# Reworking a minibinder against a Chloroflexota histidine phosphatase

The target is a histidine phosphatase family protein from unclassified Chloroflexota.

Target sequence: MSTTFCMIRHGQTDWNLQRRYQGQIDIPLNSKGLLQAKNAFLTLQGQVFEALYSSDLQRALQTAAEIGRAVNLPVLTDKRLREIHQGDWEGQLIDEVFLTDPDGVNAVYTDPHSIGRPGGESILIVAERVQLCLTDLSMLYNHHKVLVVSHGLAIATAICISRKIPLAETRKYIPNNCELTEIQFPYADDLVNYEKL

Starting binder: MKALNEAIEKYGDTDDPLSKKSFAALQKRLAQAVEKHKKLKKERGGSDSIEDFDEEEKEALEKDIEIAAEIFLDMAEHPNYFT

The predicted pose of the binder on its target:
């Protein structure tokens, strides 16, 4: 018994183009991102969705608003769907952080799921809050499809857990902007198995 | 130096502006690693010349260089890394 989560990463922002750490900074979609959001419905045709949930960050809400208009569903928000908090790295270019905080970058690279960004979250913390959110939704929408608009690393943690991939590999599973990923979400007992990793 | 050789082979002569910028950042990071290890040797009262590094000092520098190159390759090969 499961819920099907159709997870969609928000559309492009200017900070995606610039290779700048966004985290929980509330950057809106750029013009291409808005077009991506309007076209995202094309991959959803012929399907029936029971609900539409989104991160409360602007880039996710803007994407969800376009999808909700197309599928005639209200957007409901959940903060647990937010992107990883990038902490002190937020707003900085990745190449700049690579030069200005090499020890921090090395530490996260070496133990990516447990070591948090300075002042921010670890991948493990993101996975925990995303899994709690999906667990709650699976109890509400058993046997249904639910649209979930979220962020790159947040979705990647869900992909890894659903496929039993170590959380240390999450950066390899970040979807493209507005890419749809279907996840059959496990019951509470599958959540217990995740906690044993 | 497997990761560094790969980074040079794949990206050392790239025309792509973003890859070129990122490879320049790798070059600067490697220079930082060299200066860091020279400083560490000098703080122990030794010469800061790389020619005078013993085997342990060379290995430590090479490990730092390899990690930097590994991170560069990972970011270049997973372009969605920025969220």
């Amino acid at each position: 018994m499961s819920t099907t989560f159709c997870m969609i990463r928000h559309g492009q922002t200017d900070w995606n183009l610039q290779r700048r750490y966004q985290g929980q900074i509330d950057i809106p979609l750029n013009s291409k991102g808005l077009l991506q959001a309007k076209n995202a419905f094309l991959t959803l045709q012929g399907q029936v969705f029971e609900a539409l949930y989104s991160s409360d960050l602007q880039r996710a809400l803007q994407t969800a608003a376009e999808i909700g208009r197309a599928v005639n569903l209200p957007v409901l928000t959940d903060k647990r769907l937010r992107e990883i908090h990038q902490g002190d790295w937020e707003g900085q270019l990745i190449d700049e952080v690579f030069l200005t905080d090499p020890d921090g970058v090395n530490a996260v690279y070496t133990d990516p799921h447990s070591i948090g960004r300075p002042g921010g979250e670890s991948i493990l913390i993101v996975a925990e809050r995303v899994q709690l959110c999906l667990t709650d939704l699976s109890m509400l929408y058993n046997h249904h499809k639910v649209l979930v608009v979220s962020h790159g690393l947040a979705i990647a943690t869900a992909i890894c857990i659903s496929r039993k991939i170590p959380l240390a590999e999450t950066r390899k599973y970040i979807p493209n902007n507005c890419e749809l990923t279907e996840i059959q979400f496990p019951y509470a007992d599958d959540l217990v198995n995740y906690e044993k990793l | 130096m497997k990761a560094l050789n790969e980074a040079i082979e794949k990206y050392g002569d790239t025309d792509d502006p973003l890859s070129k910028k990122s490879f320049a950042a790798l070059q600067k990071r490697l220079a930082q690693a060299v200066e860091k290890h020279k400083k560490l040797k000098k703080e122990r009262g030794g010469s800061d010349s790389i020619e005078d590094f013993d085997e342990e000092e060379k290995e430590a520098l090479e490990k730092d260089i390899e990690i930097a190159a590994e991170i560069f390759l990972d970011m270049a090969e997973h372009p969605n890394y920025f969220t």

All structures here are computer models, and every effect on binding is predicted from them rather than measured.

## 1. S22L, D64Q, E70D, I71A

The binder's Ser22 hydrogen-bonds to the target's Arg19 and Asp95, Asp64 grazes Asn106, and Glu70 rests on Tyr109. Its Ile71 lies against Phe98, Val105, Asn106 and Tyr109.

This mutant is predicted to diminish binding sharply, so the starting design remains the parent, the running best. Leu22 trades hydrogen bonds for packing, and Ala71 reaches only the target's Tyr109. Either loss could be responsible.

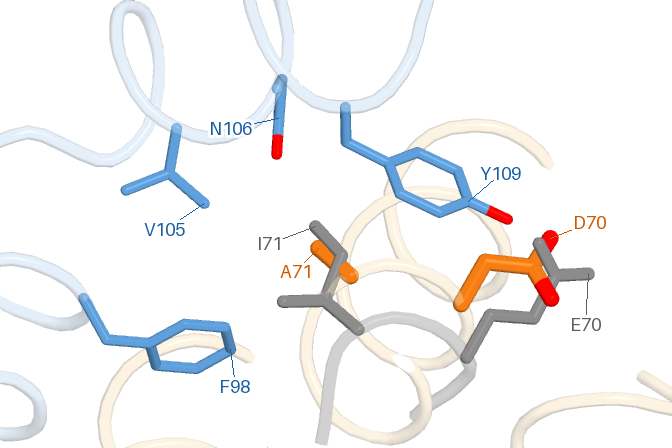
I71A and E70D beside the target's Phe98, Val105, Asn106 and Tyr109, with old side chains gray, new ones orange and target residues blue. The close-ups each come from a single predicted structure, whose polar contacts are dashed; the text counts only contacts that most of the models share.

## 2. N80D

Asn80, in the binder's tail, touches the target's Ile174 and hydrogen-bonds to Asn176.

The substitution is predicted to boost binding and is carried forward. Asp80 forms a salt bridge with the target's Arg9, an ion pair unavailable to neutral asparagine and the likely source of the gain.

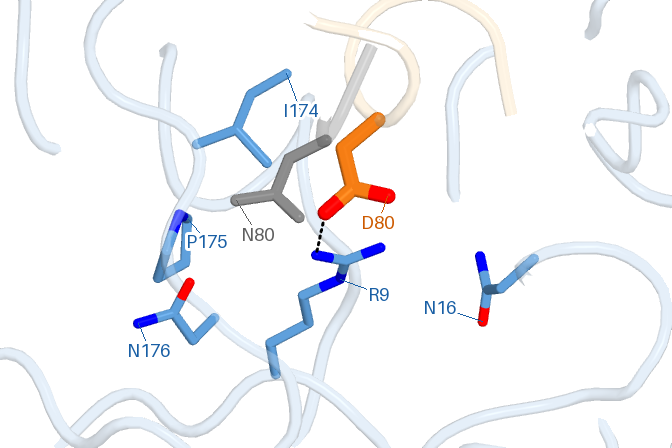
N80D with the target's Arg9, Ile174 and Asn176.

## 3. L26I, E70D, I71A, D80K

The binder's Leu26 brushes the target's Phe98, Glu70 and Ile71 share Tyr109, and Asp80 pairs with Arg9.

Predicted binding falls steeply, and the parent stays. Lys80 forfeits the salt bridge and brings a like charge toward the target's Arg9, while Ala71 again shrinks the contact patch. Both probably hurt.

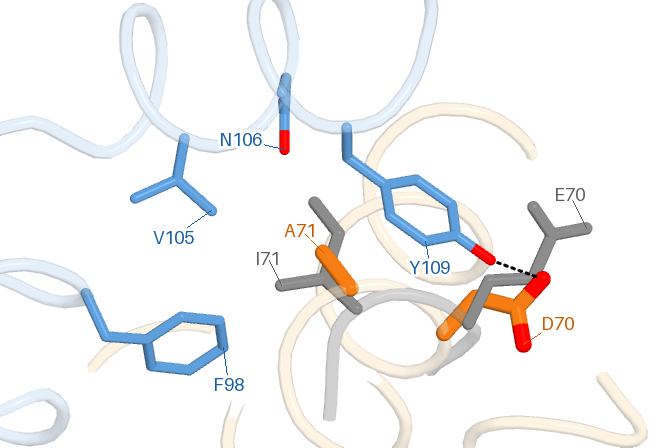
I71A and E70D against the target's Phe98, Val105, Asn106 and Tyr109.

## 4. Y81F

The binder's Tyr81 sits against the target's Leu153, Arg171 and Ile174.

Removing its hydroxyl is predicted to leave binding about the same, and the parent is kept. Phe81 holds Arg171 and Ile174 and swaps Leu153 for Lys172, suggesting that the ring does most of the work.

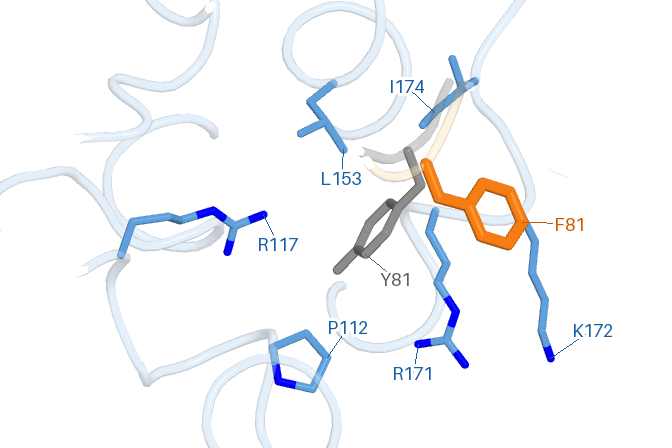
Y81F near the target's Leu153, Arg171, Lys172 and Ile174.

## 5. F72D

Phe72, on the binder's third helix, only skims the target's Phe98.

The mutant is dropped, as it is predicted to diminish binding greatly. Asp72 makes no stable target contact, and the binder's Ser22 loses its hydrogen bond to Asp95. The lost contact at 72 hardly explains so much; perhaps the ring supports the binder's own fold.

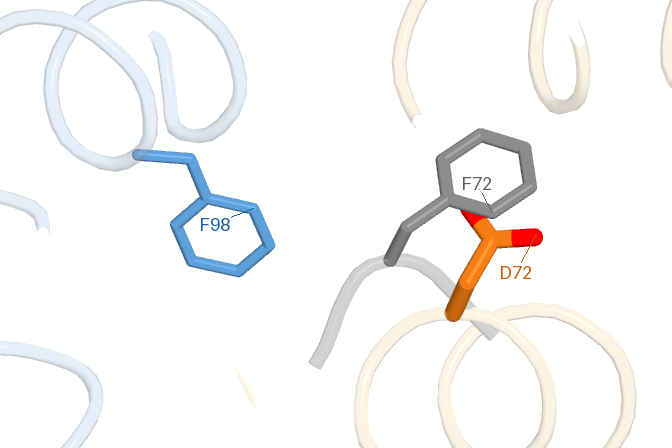
F72D and the target's Phe98.

## 6. E70A

The binder's Glu70 leans on the target's Tyr109.

Predicted binding barely moves, so the parent stands. Ala70 still touches Tyr109, which suggests the carboxylate adds little.

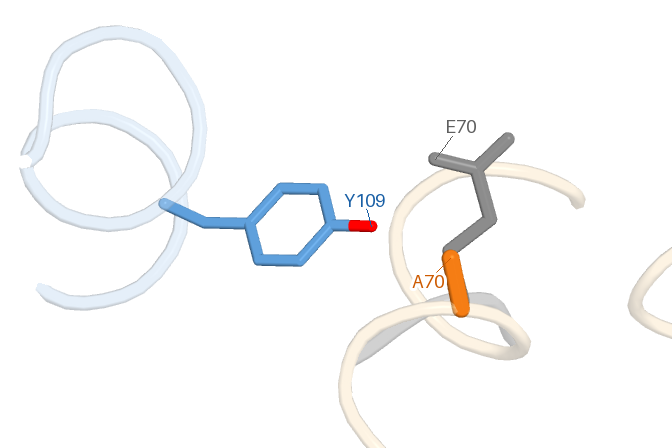
E70A beside the target's Tyr109.

## 7. S22Y, M75R, D80R, F82L

The binder's Ser22 and Asp80 bond to the target's Asp95 and Arg9, respectively. Its Met75 covers Ile94, Asp95 and Phe98, and Phe82 nestles against Tyr21 and Ile94.

Together these substitutions are predicted to diminish binding, and none is kept. Arg75 and Leu82 make only glancing contacts, and Arg80 abandons the salt bridge. Tyr22 hydrogen-bonds to the target's Arg19, apparently without offsetting those losses.

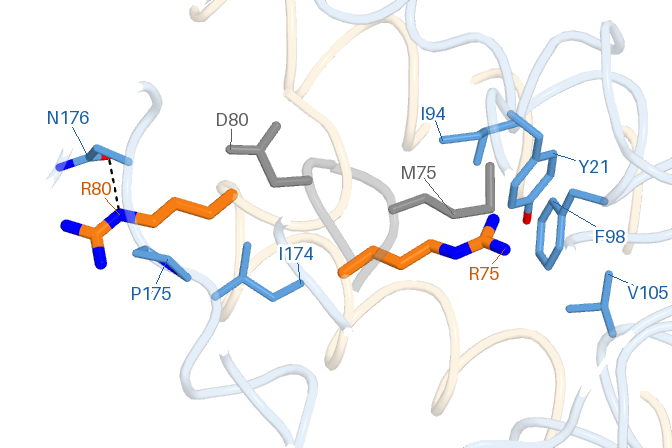
M75R and D80R with the target's Tyr21, Ile94, Phe98, Ile174 and Asn176.

## 8. I71E

The binder's Ile71 spans the target's Phe98, Val105, Asn106 and Tyr109.

Binding is predicted to hold steady, leaving the parent in place. Glu71 loses Phe98 but keeps the other partners and hydrogen-bonds to Asn106, which may compensate.

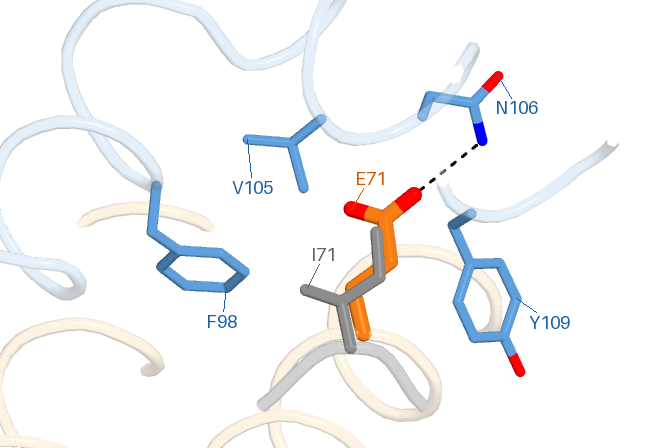
I71E among the target's Phe98, Val105, Asn106 and Tyr109.

## 9. S22T, I50V, E70M, H78F

The binder's Ser22 hydrogen-bonds to the target's Asp95 and Glu70 touches Tyr109. Its Ile50 and His78 have no lasting target contact.

This combination is predicted to boost binding and becomes the parent. Thr22 and Met70 keep the old contacts, Val50 makes none, and Phe78 newly lies against the target's Arg171 and Lys172. A ring on those long side chains is a plausible gain, though the substitutions cannot be separated.

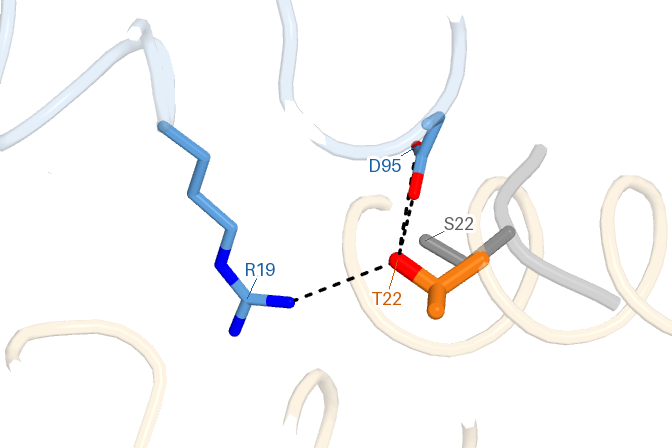
S22T with the target's Arg19 and Asp95.

## 10. D64L, I67H, Y81E, T83S

The binder's Asp64 and Ile67 border the target's Asn106, and Tyr81 contacts Ile123, Leu153, Arg171 and Ile174. Its Thr83 touches Arg19 and Arg20 and hydrogen-bonds to Gln22.

A large drop in predicted binding rules this mutant out. Glu81 gains a salt bridge to the target's Arg171 but loses both isoleucines, and Ser83 is only loosely engaged. A looser tail may outweigh that bridge and the new hydrogen bond from His67 to the target's Asn106.

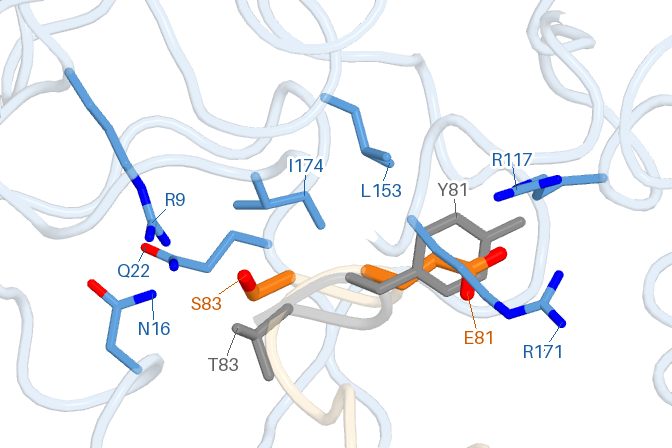
T83S and Y81E near the target's Gln22, Leu153, Arg171 and Ile174.

## 11. R29Y, F78Q

The binder's Arg29 lies on the target's Phe98 and Pro102, and Phe78 on Arg171 and Lys172.

The pair is predicted to diminish binding markedly and is discarded. Tyr29 keeps both partners, whereas Gln78 scarcely reaches Arg171. The missing ring at 78 is a reasonable suspect, but Tyr29 may contribute.

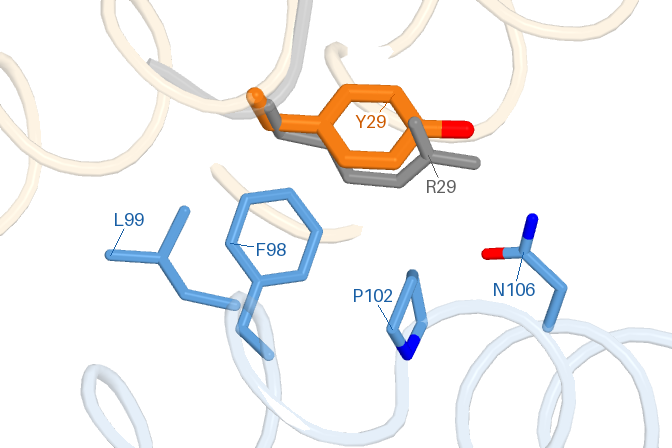
R29Y against the target's Phe98 and Pro102.

## 12. D80Y

The binder's Asp80 pairs with the target's Arg9 and touches Ile174.

This substitution alone is predicted to diminish binding severely, so aspartate stays. Tyr80 has no salt bridge and only grazes both residues, and its neighbors in the tail shed contacts. The site seems to favor a small acid.

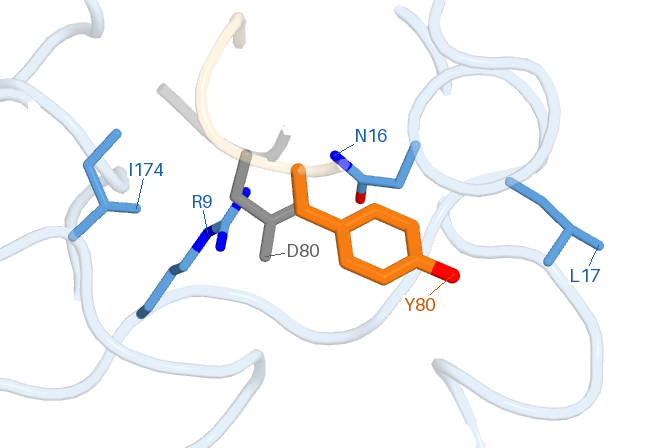
D80Y with the target's Arg9 and Ile174.

## 13. A25V, R29W, I71F, D80E

The binder's Ala25 meets the target's Asp95 and Leu99, Arg29 and Ile71 share Phe98, and Asp80 pairs with Arg9.

Predicted binding is much weaker, and the parent is retained. Glu80 preserves the salt bridge, but Val25 loses the target's Leu99, Trp29 leaves Pro102, and Phe71 loses Asn106. The binder's Thr22 also lets go of Asp95, so the added bulk may displace the helices.

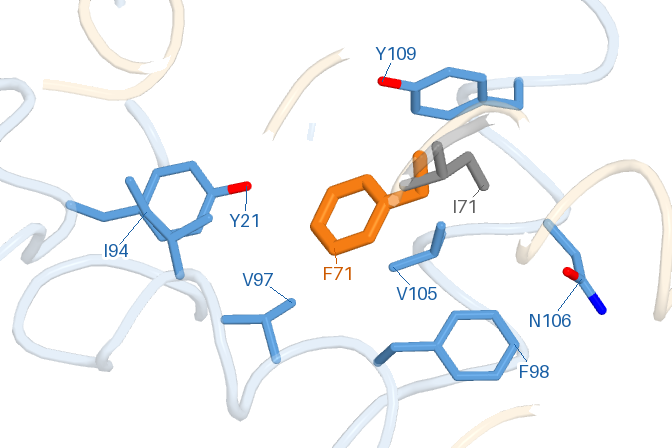
I71F beside the target's Phe98, Val105, Asn106 and Tyr109.

## 14. L18Q, T22S

The binder's Leu18 touches the target's Arg19, and Thr22 hydrogen-bonds to Asp95.

No real change in binding is predicted, and the parent continues. Both contacts survive, suggesting that either small hydroxyl side chain serves at 22.

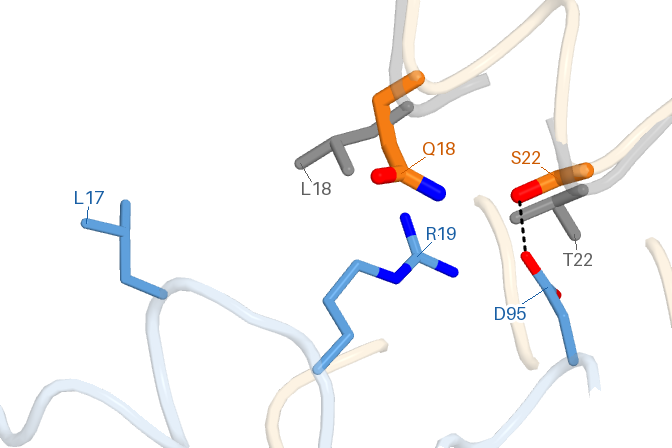
T22S and L18Q with the target's Arg19 and Asp95.

## 15. A25L, R29Q, M75W, Y81F

The binder's Ala25, Arg29 and Met75 surround the target's stretch from Ile94 to Pro102, while Tyr81 sits by Leu153, Arg171 and Ile174.

The mutant is predicted to diminish binding substantially and is set aside. Gln29 barely reaches the target, Trp75 leaves Ile94, and Phe81 retains only Arg171 of its former partners. Since Y81F alone was neutral in an earlier parent, the helix substitutions are likelier causes.

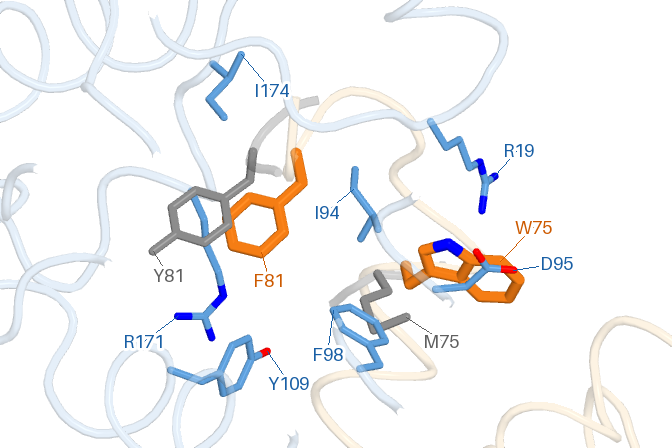
Y81F and M75W near the target's Ile94, Phe98, Arg171 and Ile174.

## 16. K2P, L26F

The binder's Lys2 has no stable target contact, and Leu26 just brushes the target's Phe98.

Predicted binding gets a boost, making this mutant the parent. Phe26 now packs against Phe98, and the binder's Lys21 gains a salt bridge to Asp95. Ring-on-ring packing is the likely reason, though an indirect effect of Pro2 cannot be excluded.

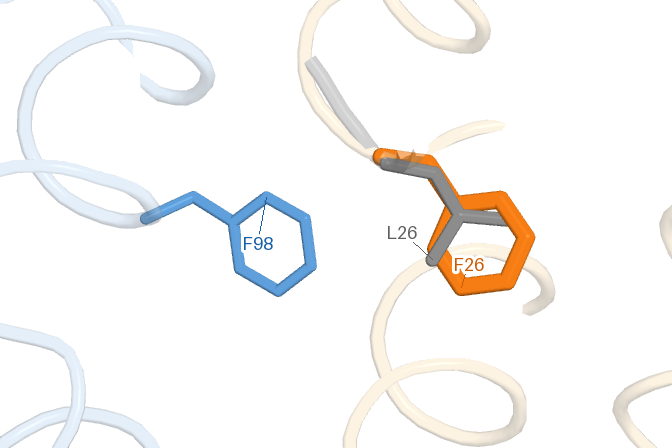
L26F and the target's Phe98.

## 17. I71Q

The binder's Ile71 still rests on the target's Phe98, Val105, Asn106 and Tyr109.

Glutamine is predicted to diminish binding sharply, so isoleucine stays. Gln71 keeps these partners and hydrogen-bonds to Asn106, while the binder's Thr83 loses a backbone bond to Gln22. The contacts do not explain why it fares so much worse than glutamate did in an earlier parent.

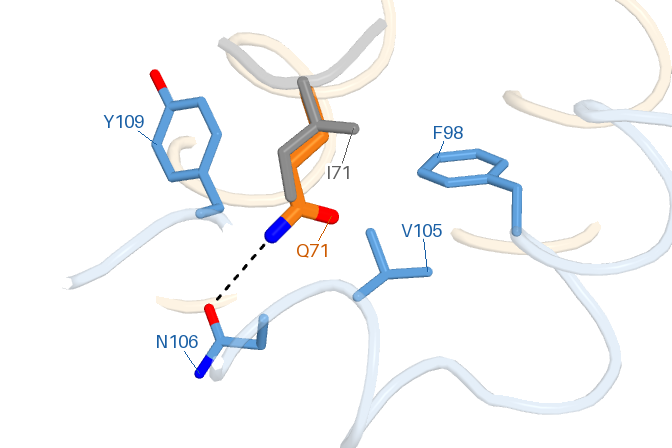
I71Q among the target's Phe98, Val105, Asn106 and Tyr109.

## What this target wants

The best design is mutant 16, which carries K2P, S22T, L26F, I50V, E70M, H78F and N80D. It is predicted to bind far better than the starting design, with a confidently modelled interface.

Final binder: MPALNEAIEKYGDTDDPLSKKTFAAFQKRLAQAVEKHKKLKKERGGSDSVEDFDEEEKEALEKDIEIAAMIFLDMAEFPDYFT

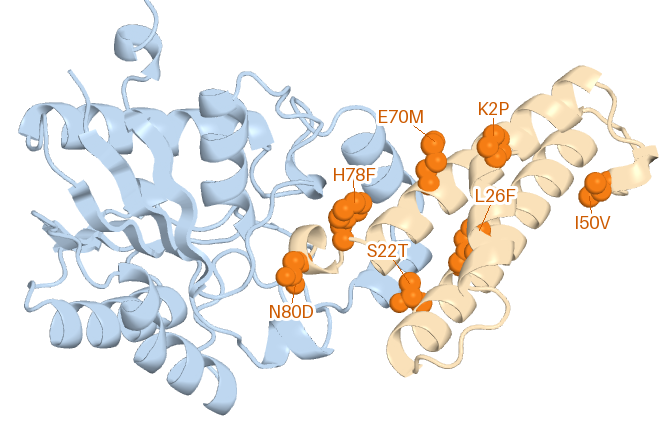
The final complex, with the target pale blue, the binder pale orange and side chains that differ from the start as orange spheres.

In the binder's tail, the predictions favor aspartate at 80, paired with the target's Arg9. They also favor rings at 78, 81 and 82, covering the target's Arg171, Ile174 and Ile94, with Thr83 bonded to Gln22.

On the binder's helices, they favor Phe26, Arg29, Ile71 and Met75 around the target's Phe98, plus serine or threonine at 22 for Asp95. Binder position 70 accepts alanine or methionine, while Phe72 is worth keeping despite its scant contact.

The clearest things to avoid are tyrosine at binder position 80, aspartate at 72 and glutamine at 71. Positive charge at 80, alanine at 71 and extra bulk at 25 or 75 also look unfavorable, though they appeared only alongside other substitutions.